# Mutational analysis of a minibinder against a Geothrix HPF/RaiA family protein

The binder covers the edge of a target β-strand, the helix beside it and nearby loops, a surface that combines hydrophobic side chains with several arginines. The target is an HPF/RaiA family ribosome-associated protein from Geothrix, possibly a single domain of it, and the binder has 83 residues. All structures and effects described here are computed, and none is measured.

Target sequence: MRIEVRSSGFTTSEALRAHLERRLGSAIARRADGILRLVVRMRDENGPRGGLDKRCRIEFELRGGPRQVVEAVAGDFYAAVDAASRRLGRAVDRALDRPLG

Starting binder: HSNGIDVIAVIVGGKILILMYDSSMTAEEIKEQLEEFKEFLEENDLEDRKEATKEAFEEIAEKIEEELGLEEEVEEVLEVLEQ

A model of the two together, with the target as the first chain:
């Protein structure tokens, strides 16, 4: 896992990419083998000033499973990524969990 | 045209590579990402991930080509995904 998060020389996009890489990597670290792909879409749903709503949607496709989606809304993209990534980790764990012990 | 951020993550062997497109990024930044993405695909056998990855890449590639061009760089990635 690569971490280059020192951001004083980074653009906002580069810093957000690095943050996403870390959070996705952490969320799925023990389950990565079961994932075929991840697609993330982030949108600022804010109007002219009210509601600083940042949405992060993560679509994932598991080996042998259907595509599923998790999402979160927060006051900034970094927080939205954090929340969506935690939901991703739980959703992947649930989908790949052993039915019997 | 694009008013958000689109991302593909490819995960193989405990490694993750991110390709991110945001309309505020320069063509040079995207070109560098495409080159990194291609290199990652060449170094790692995606096996049964290849078709799903190609499908996801084609979606983001349409936006990249539409807004920045970079048709040669996109095609180079597609060639690896088709091998």
């Amino acid at each position: 896992m690569r971490i280059e998060v020192r951001s004083s020389g980074f653009t906002t996009s580069e810093a957000l990419r690095a943050h996403l890489e870390r959070r996705l990597g952490s969320a799925i670290a023990r389950r990565a083998d079961g994932i075929l792909r991840l697609v993330v879409r982030m949108r600022d749903e804010n109007g002219p000033r009210g509601g600083l709503d940042k949405r992060c949607r993560i679509e994932f496709e598991l080996r042998g499973g259907p595509r599923q989606v998790v999402e979160a809304v927060a006051g900034d993209f970094y927080a939205a990524v954090d929340a969506a990534s935690r939901r991703l980790g739980r959703a992947v764990d649930r989908a790949l969990d052993r039915p019997l012990g | 045209h694009s008013n958000g951020i689109d991302v593909i993550a490819v995960i193989v062997g405990g490694k993750i590579l991110i390709l991110m497109y945001d309309s505020s990024m320069t063509a040079e930044e995207i070109k560098e990402q495409l080159e990194e993405f291609k290199e990652f695909l060449e170094e790692n056998d995606l096996e049964d991930r290849k078709e799903a990855t190609k499908e996801a890449f084609e979606e983001i590639a349409e936006k990249i080509e539409e807004e920045l061009g970079l048709e040669e760089e996109v095609e180079e990635v597609l060639e690896v995904l088709e091998q």

Each variant is compared with the parent sequence, meaning the best design up to that point.

## 1. Arg49Met

Binder Arg49, in the second helix, hydrogen-bonds to the backbone of target Asp33 and Ile35 and forms a salt bridge with Asp33. It also rests against Leu36, near the like-charged Arg63. The predicted verdict on Arg49Met is greatly reduced binding.

Methionine contacts target Leu36, Arg37 and Glu61, but cannot replace the polar bonds, which probably help position the binder. The pose shifts, and although new contacts appear elsewhere, binder Ala9 and Ile11 lose their packing on target Leu38 and Ala32, respectively.

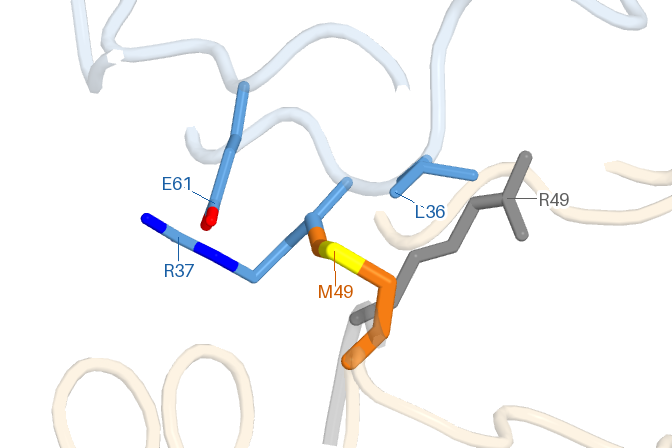
Arg49Met near target Leu36, Arg37 and Glu61, with the old binder overlaid on the new pose (old side chain gray, new orange, target blue). Here and below, any dashes link polar atoms that lie close in one sampled model; the text follows the consensus of the predictions, so the two can differ.

## 2. Ile8Leu

Binder Ile8, in the first strand, only grazes target Leu38. In the parent sequence, Ile8Leu appears favorable to predicted binding, and it is carried forward.

Leucine lightly touches both Leu38 and Val39. Moving the side-chain branch away from the backbone may improve the fit, although such faint contacts explain little.

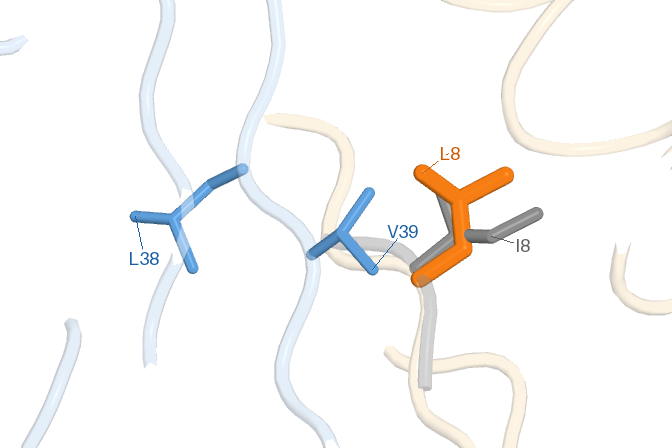
Ile8Leu beside target Leu38 and Val39.

## 3. Ile18Leu

Binder Ile18, in the second strand, lies against Arg17 and Glu21 of the target helix, with a backbone hydrogen bond to Arg17. Relative to the parent sequence, Ile18Leu raises predicted affinity and is retained.

Leucine keeps these interactions and also reaches target Leu20. The added hydrophobic packing plausibly outweighs a contact lost between binder Met20 and target Leu16.

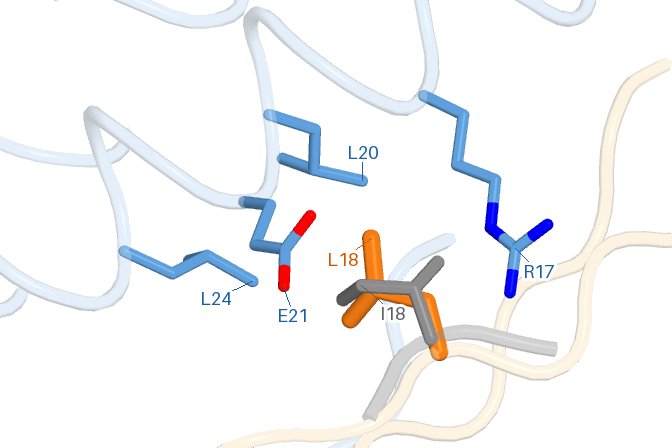
Ile18Leu with target Arg17, Leu20, Glu21 and Leu24.

## 4. Gln33Gly

Binder Gln33, in the first helix, makes marginal contact with target Arg17. The computed verdict on Gln33Gly is reduced binding.

Glycine sits at the fringe of target Ser8 and Gly9. With so little contact involved, the cost may instead come from glycine's flexibility, which tends to destabilize helices.

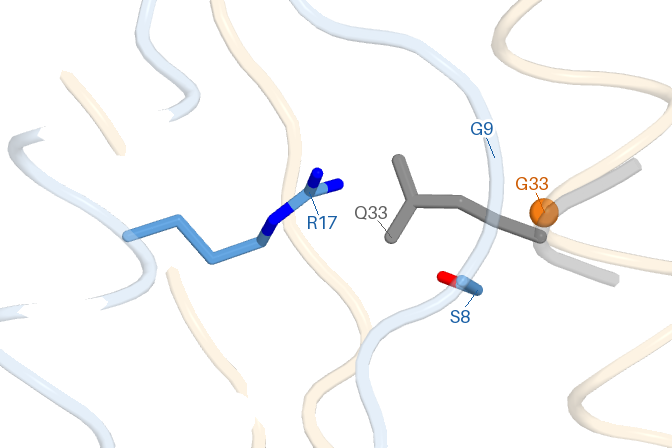
Gln33Gly with target Ser8, Gly9 and Arg17.

## 5. Ala56Gly

Binder Ala56, in the second helix, brushes target Arg37 and Val39. Ala56Gly seems inconsequential for predicted binding, and the parent sequence stands.

Glycine keeps only a faint contact with Arg37, suggesting that the alanine methyl group contributes little.

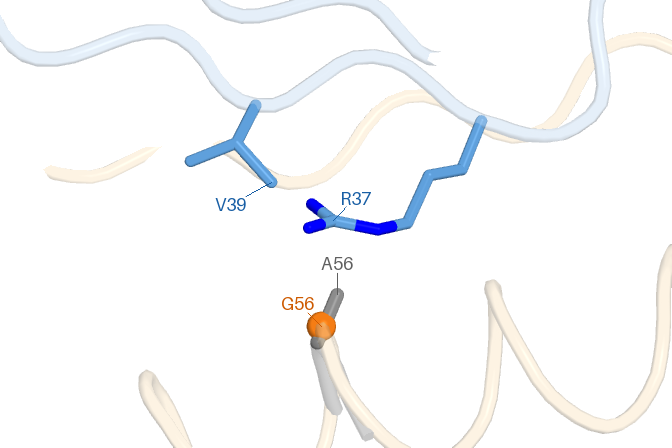
Ala56Gly facing target Arg37 and Val39.

## 6. Val7Leu and Arg49Thr

Binder Val7, in the first strand, packs against target Leu20 and Val40 and pairs with the Val40 backbone. Binder Arg49 here bonds to the target Asp33 backbone and contacts Leu36. Against the parent sequence, Val7Leu with Arg49Thr sharply lowers predicted affinity.

Leu7 preserves valine's contacts, whereas Thr49 keeps Leu36 but loses the hydrogen bond. That loss or the extra bulk at position 7 could be responsible, and this variant cannot separate them.

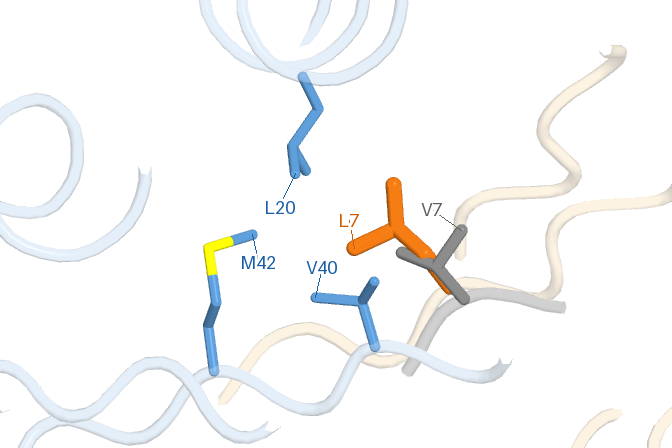
Val7Leu with target Leu20, Val40 and Met42.

## 7. Asn3Ser and Arg49Asn

Binder Asn3, in the N-terminal loop, makes a backbone hydrogen bond with target Arg43, while binder Arg49 reaches the target Asp33 backbone. The modelled verdict on Asn3Ser with Arg49Asn is much weaker binding.

Ser3 only skims target Arg43 and Asp44. Asn49 contacts Leu36 and hydrogen-bonds to Arg63 and the Ile35 backbone, but misses Asp33. Neither mutation is isolated, although every replacement of Arg49 loses the Asp33 bond, suggesting that arginine's reach and hydrogen-bond donors matter.

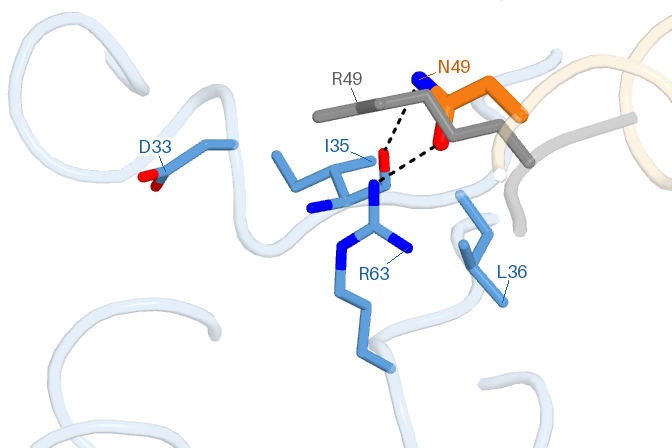
Arg49Asn with target Asp33, Ile35, Leu36 and Arg63.

## 8. Glu59Val

Binder Glu59, in the second helix, forms a salt bridge with target Arg41. Placed in the parent sequence, Glu59Val appears neutral for predicted binding and is not adopted.

Valine has no persistent target contact. The bridge is probably worth little, as is common where water competes for both charges.

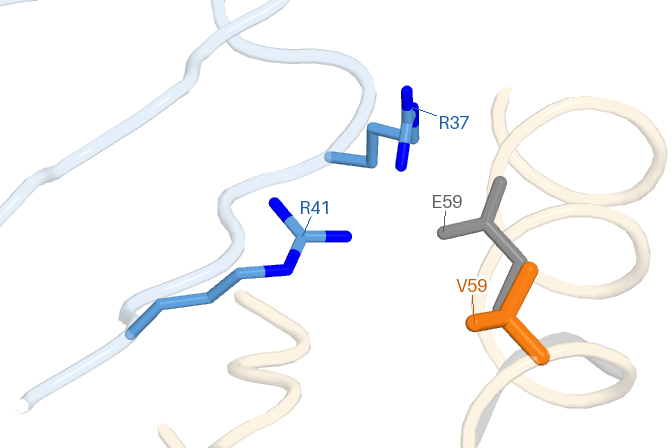
Glu59Val near target Arg37 and Arg41.

## 9. Ala52Asp

Binder Ala52, in the second helix, sits against target Leu36 and Arg37. With the parent sequence as the baseline, Ala52Asp lowers predicted affinity by a wide margin.

No reliable pose emerges, so the new contacts are unknown. Despite the neighboring arginine, a larger, charged group may be hard to accommodate at this close approach, which also lies near target Glu61.

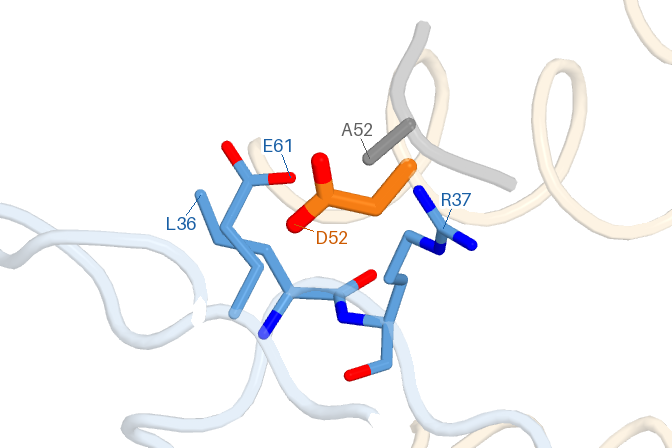
Ala52Asp overlaid on the parent pose, with target Leu36, Arg37 and Glu61.

## 10. His1Gln

Binder His1, at the N-terminus, has no lasting contact with the target. The predicted verdict on His1Gln is essentially unchanged binding, so histidine stays.

Glutamine is equally detached, as expected for a free chain end. Binder Met20 regains its packing on target Leu16 without evident benefit.

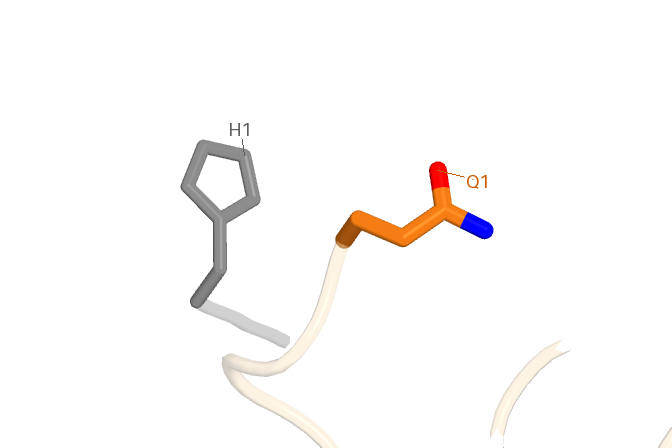
His1Gln, with the old binder overlaid on the new pose and no target residue close enough to draw.

## 11. Val7Gly and Gly14His

Binder Val7 contacts target Leu20 and Val40, whereas binder Gly14, in the turn between the strands, has no stable target contact. Together, Val7Gly and Gly14His appear highly unfavorable to predicted binding.

The complex cannot be modelled with confidence. Removing valine could leave a cavity and loosen the strand, while histidine could strain the turn. Their shares cannot be assigned.

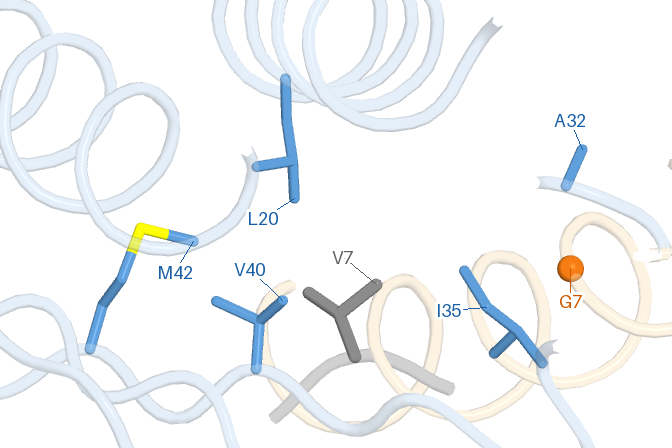
Val7Gly overlaid on the parent pose, with target Leu20, Ala32, Ile35, Val40 and Met42.

## 12. Val7Leu

Val7Leu now alters, on its own, the binder residue that fits against target Leu20 and Val40. Compared with the parent sequence, it greatly lowers predicted affinity.

No dependable pose is obtained, so this mutation alone could account for the result of variant 6. With neither leucine nor glycine faring well, the site seems to require valine's compact, β-branched shape, which also suits a strand.

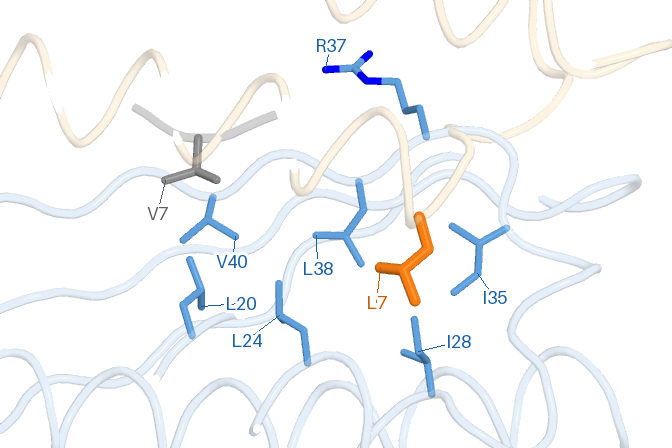
Val7Leu overlaid on the parent pose, with target residues including Leu20, Leu24, Leu38 and Val40.

## 13. Ala9Glu

Binder Ala9, in the first strand, pairs with the backbone of target Leu38 and packs against that residue. The computed verdict on Ala9Glu is severely reduced binding.

The binder's placement becomes uncertain. In the parent pose, glutamate would lie among hydrophobic target residues, where crowding and burial of its charge are both likely penalties.

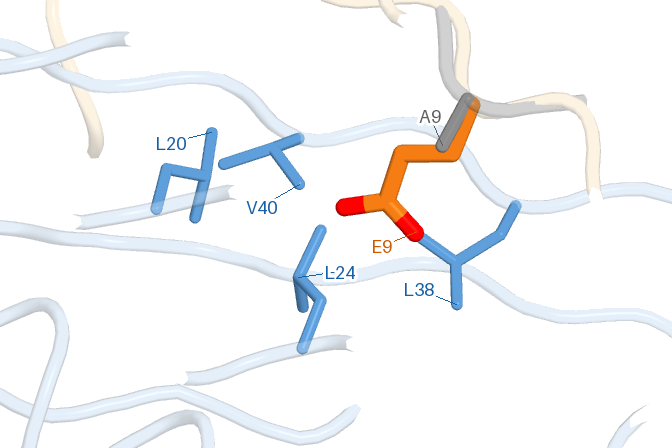
Ala9Glu overlaid on the parent pose, with target Leu20, Leu24, Leu38 and Val40.

## 14. Gly13Phe

Binder Gly13, in the turn between the strands, makes no consistent target contact. In the parent sequence, Gly13Phe seems strongly unfavorable to predicted binding.

The variant yields no trustworthy pose, and lost contacts cannot explain this. Glycine adopts backbone angles that other residues resist, so phenylalanine may distort the hairpin that presents both strands.

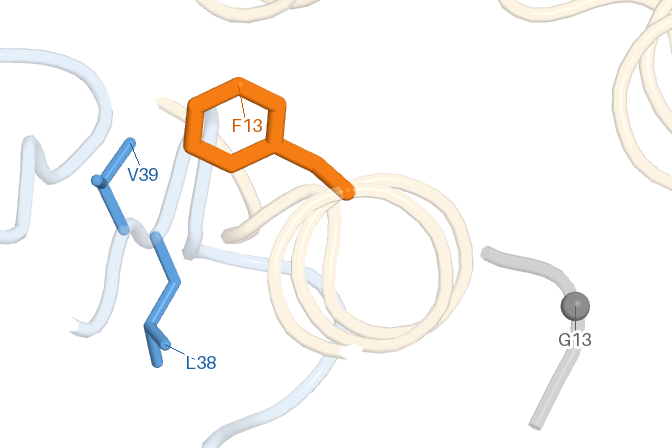
Gly13Phe overlaid on the parent pose, with target Leu38 and Val39.

## 15. Glu36Ser

Binder Glu36, in the first helix, forms a salt bridge with target Arg17 in the starting design but only grazes it in the parent sequence. Glu36Ser keeps predicted affinity near baseline and is not carried forward.

Serine makes no regular target contact, so this peripheral interaction appears dispensable.

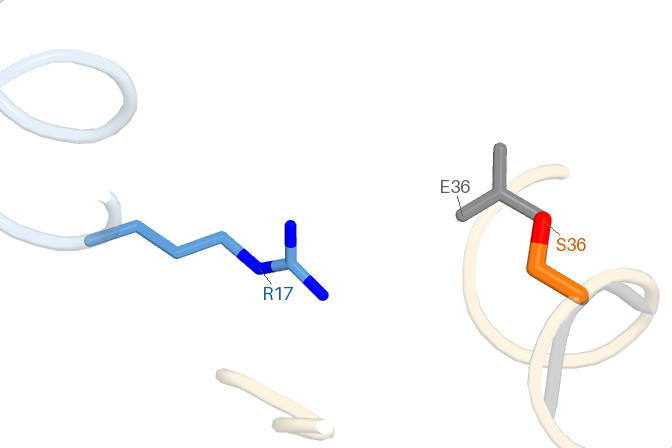
Glu36Ser near target Arg17.

## 16. Ile16Met and Ala56Asp

Binder Ile16, in the second strand, rests on target Leu24, and binder Ala56 lightly touches target Arg37 and Val39. The predicted verdict on Ile16Met with Ala56Asp is improved binding, and both mutations are kept.

The longer, flexible Met16 spans Glu21, Leu24 and Ile28 on the target helix. Asp56 packs against Arg37 and Val39 and forms a salt bridge with Arg37. Broader packing, charge pairing or both may supply the gain, as neither mutation is tested alone.

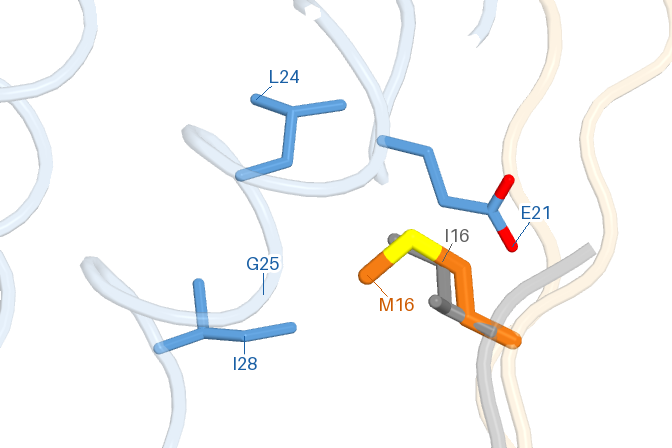
Ile16Met with target Glu21, Leu24, Gly25 and Ile28.

## Final design and target requirements

Variant 16 is the best design overall, carrying Ile8Leu, Ile16Met, Ile18Leu and Ala56Asp. Its modelled interface is confident, and it is predicted to bind far better than the starting binder.

Final binder: HSNGIDVLAVIVGGKMLLLMYDSSMTAEEIKEQLEEFKEFLEENDLEDRKEATKEDFEEIAEKIEEELGLEEEVEEVLEVLEQ

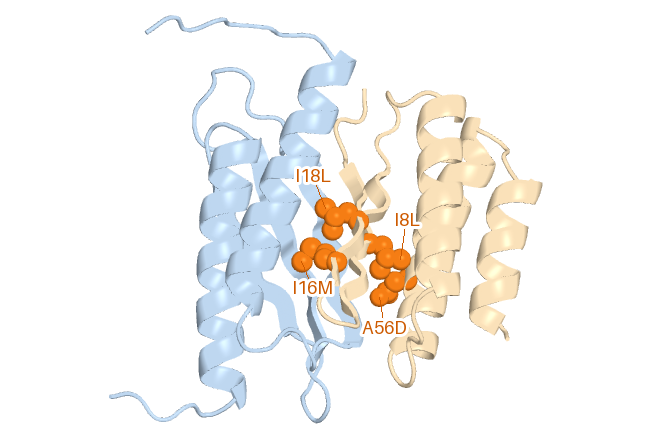
The final complex, with the target pale blue, the binder pale orange and side chains that differ from the start as orange spheres.

The predictions favor a binder strand whose Ile5, Val7 and Ala9 pair with the backbone of target Met42, Val40 and Leu38, followed by Ile11 packing near target Ile28 and Ala32. The fit appears tight, favoring valine at binder position 7 and a small, nonpolar residue at 9, with leucine preferred over isoleucine at 8. The target helix is best covered by hydrophobic side chains with enough reach, namely Leu18 and possibly Met16.

On the binder's second helix, the predictions favor arginine at 49 to bond with the target loop at Asp33 and Ile35, and alanine at 52. Aspartate at 56 appears compatible with target Arg37, whereas the charges of binder Glu36 and Glu59 seem optional. Changes to avoid include resizing Val7, replacing Arg49, placing acidic residues at 9 or 52, introducing glycine at 33, and putting a bulky residue in place of the turn's Gly13.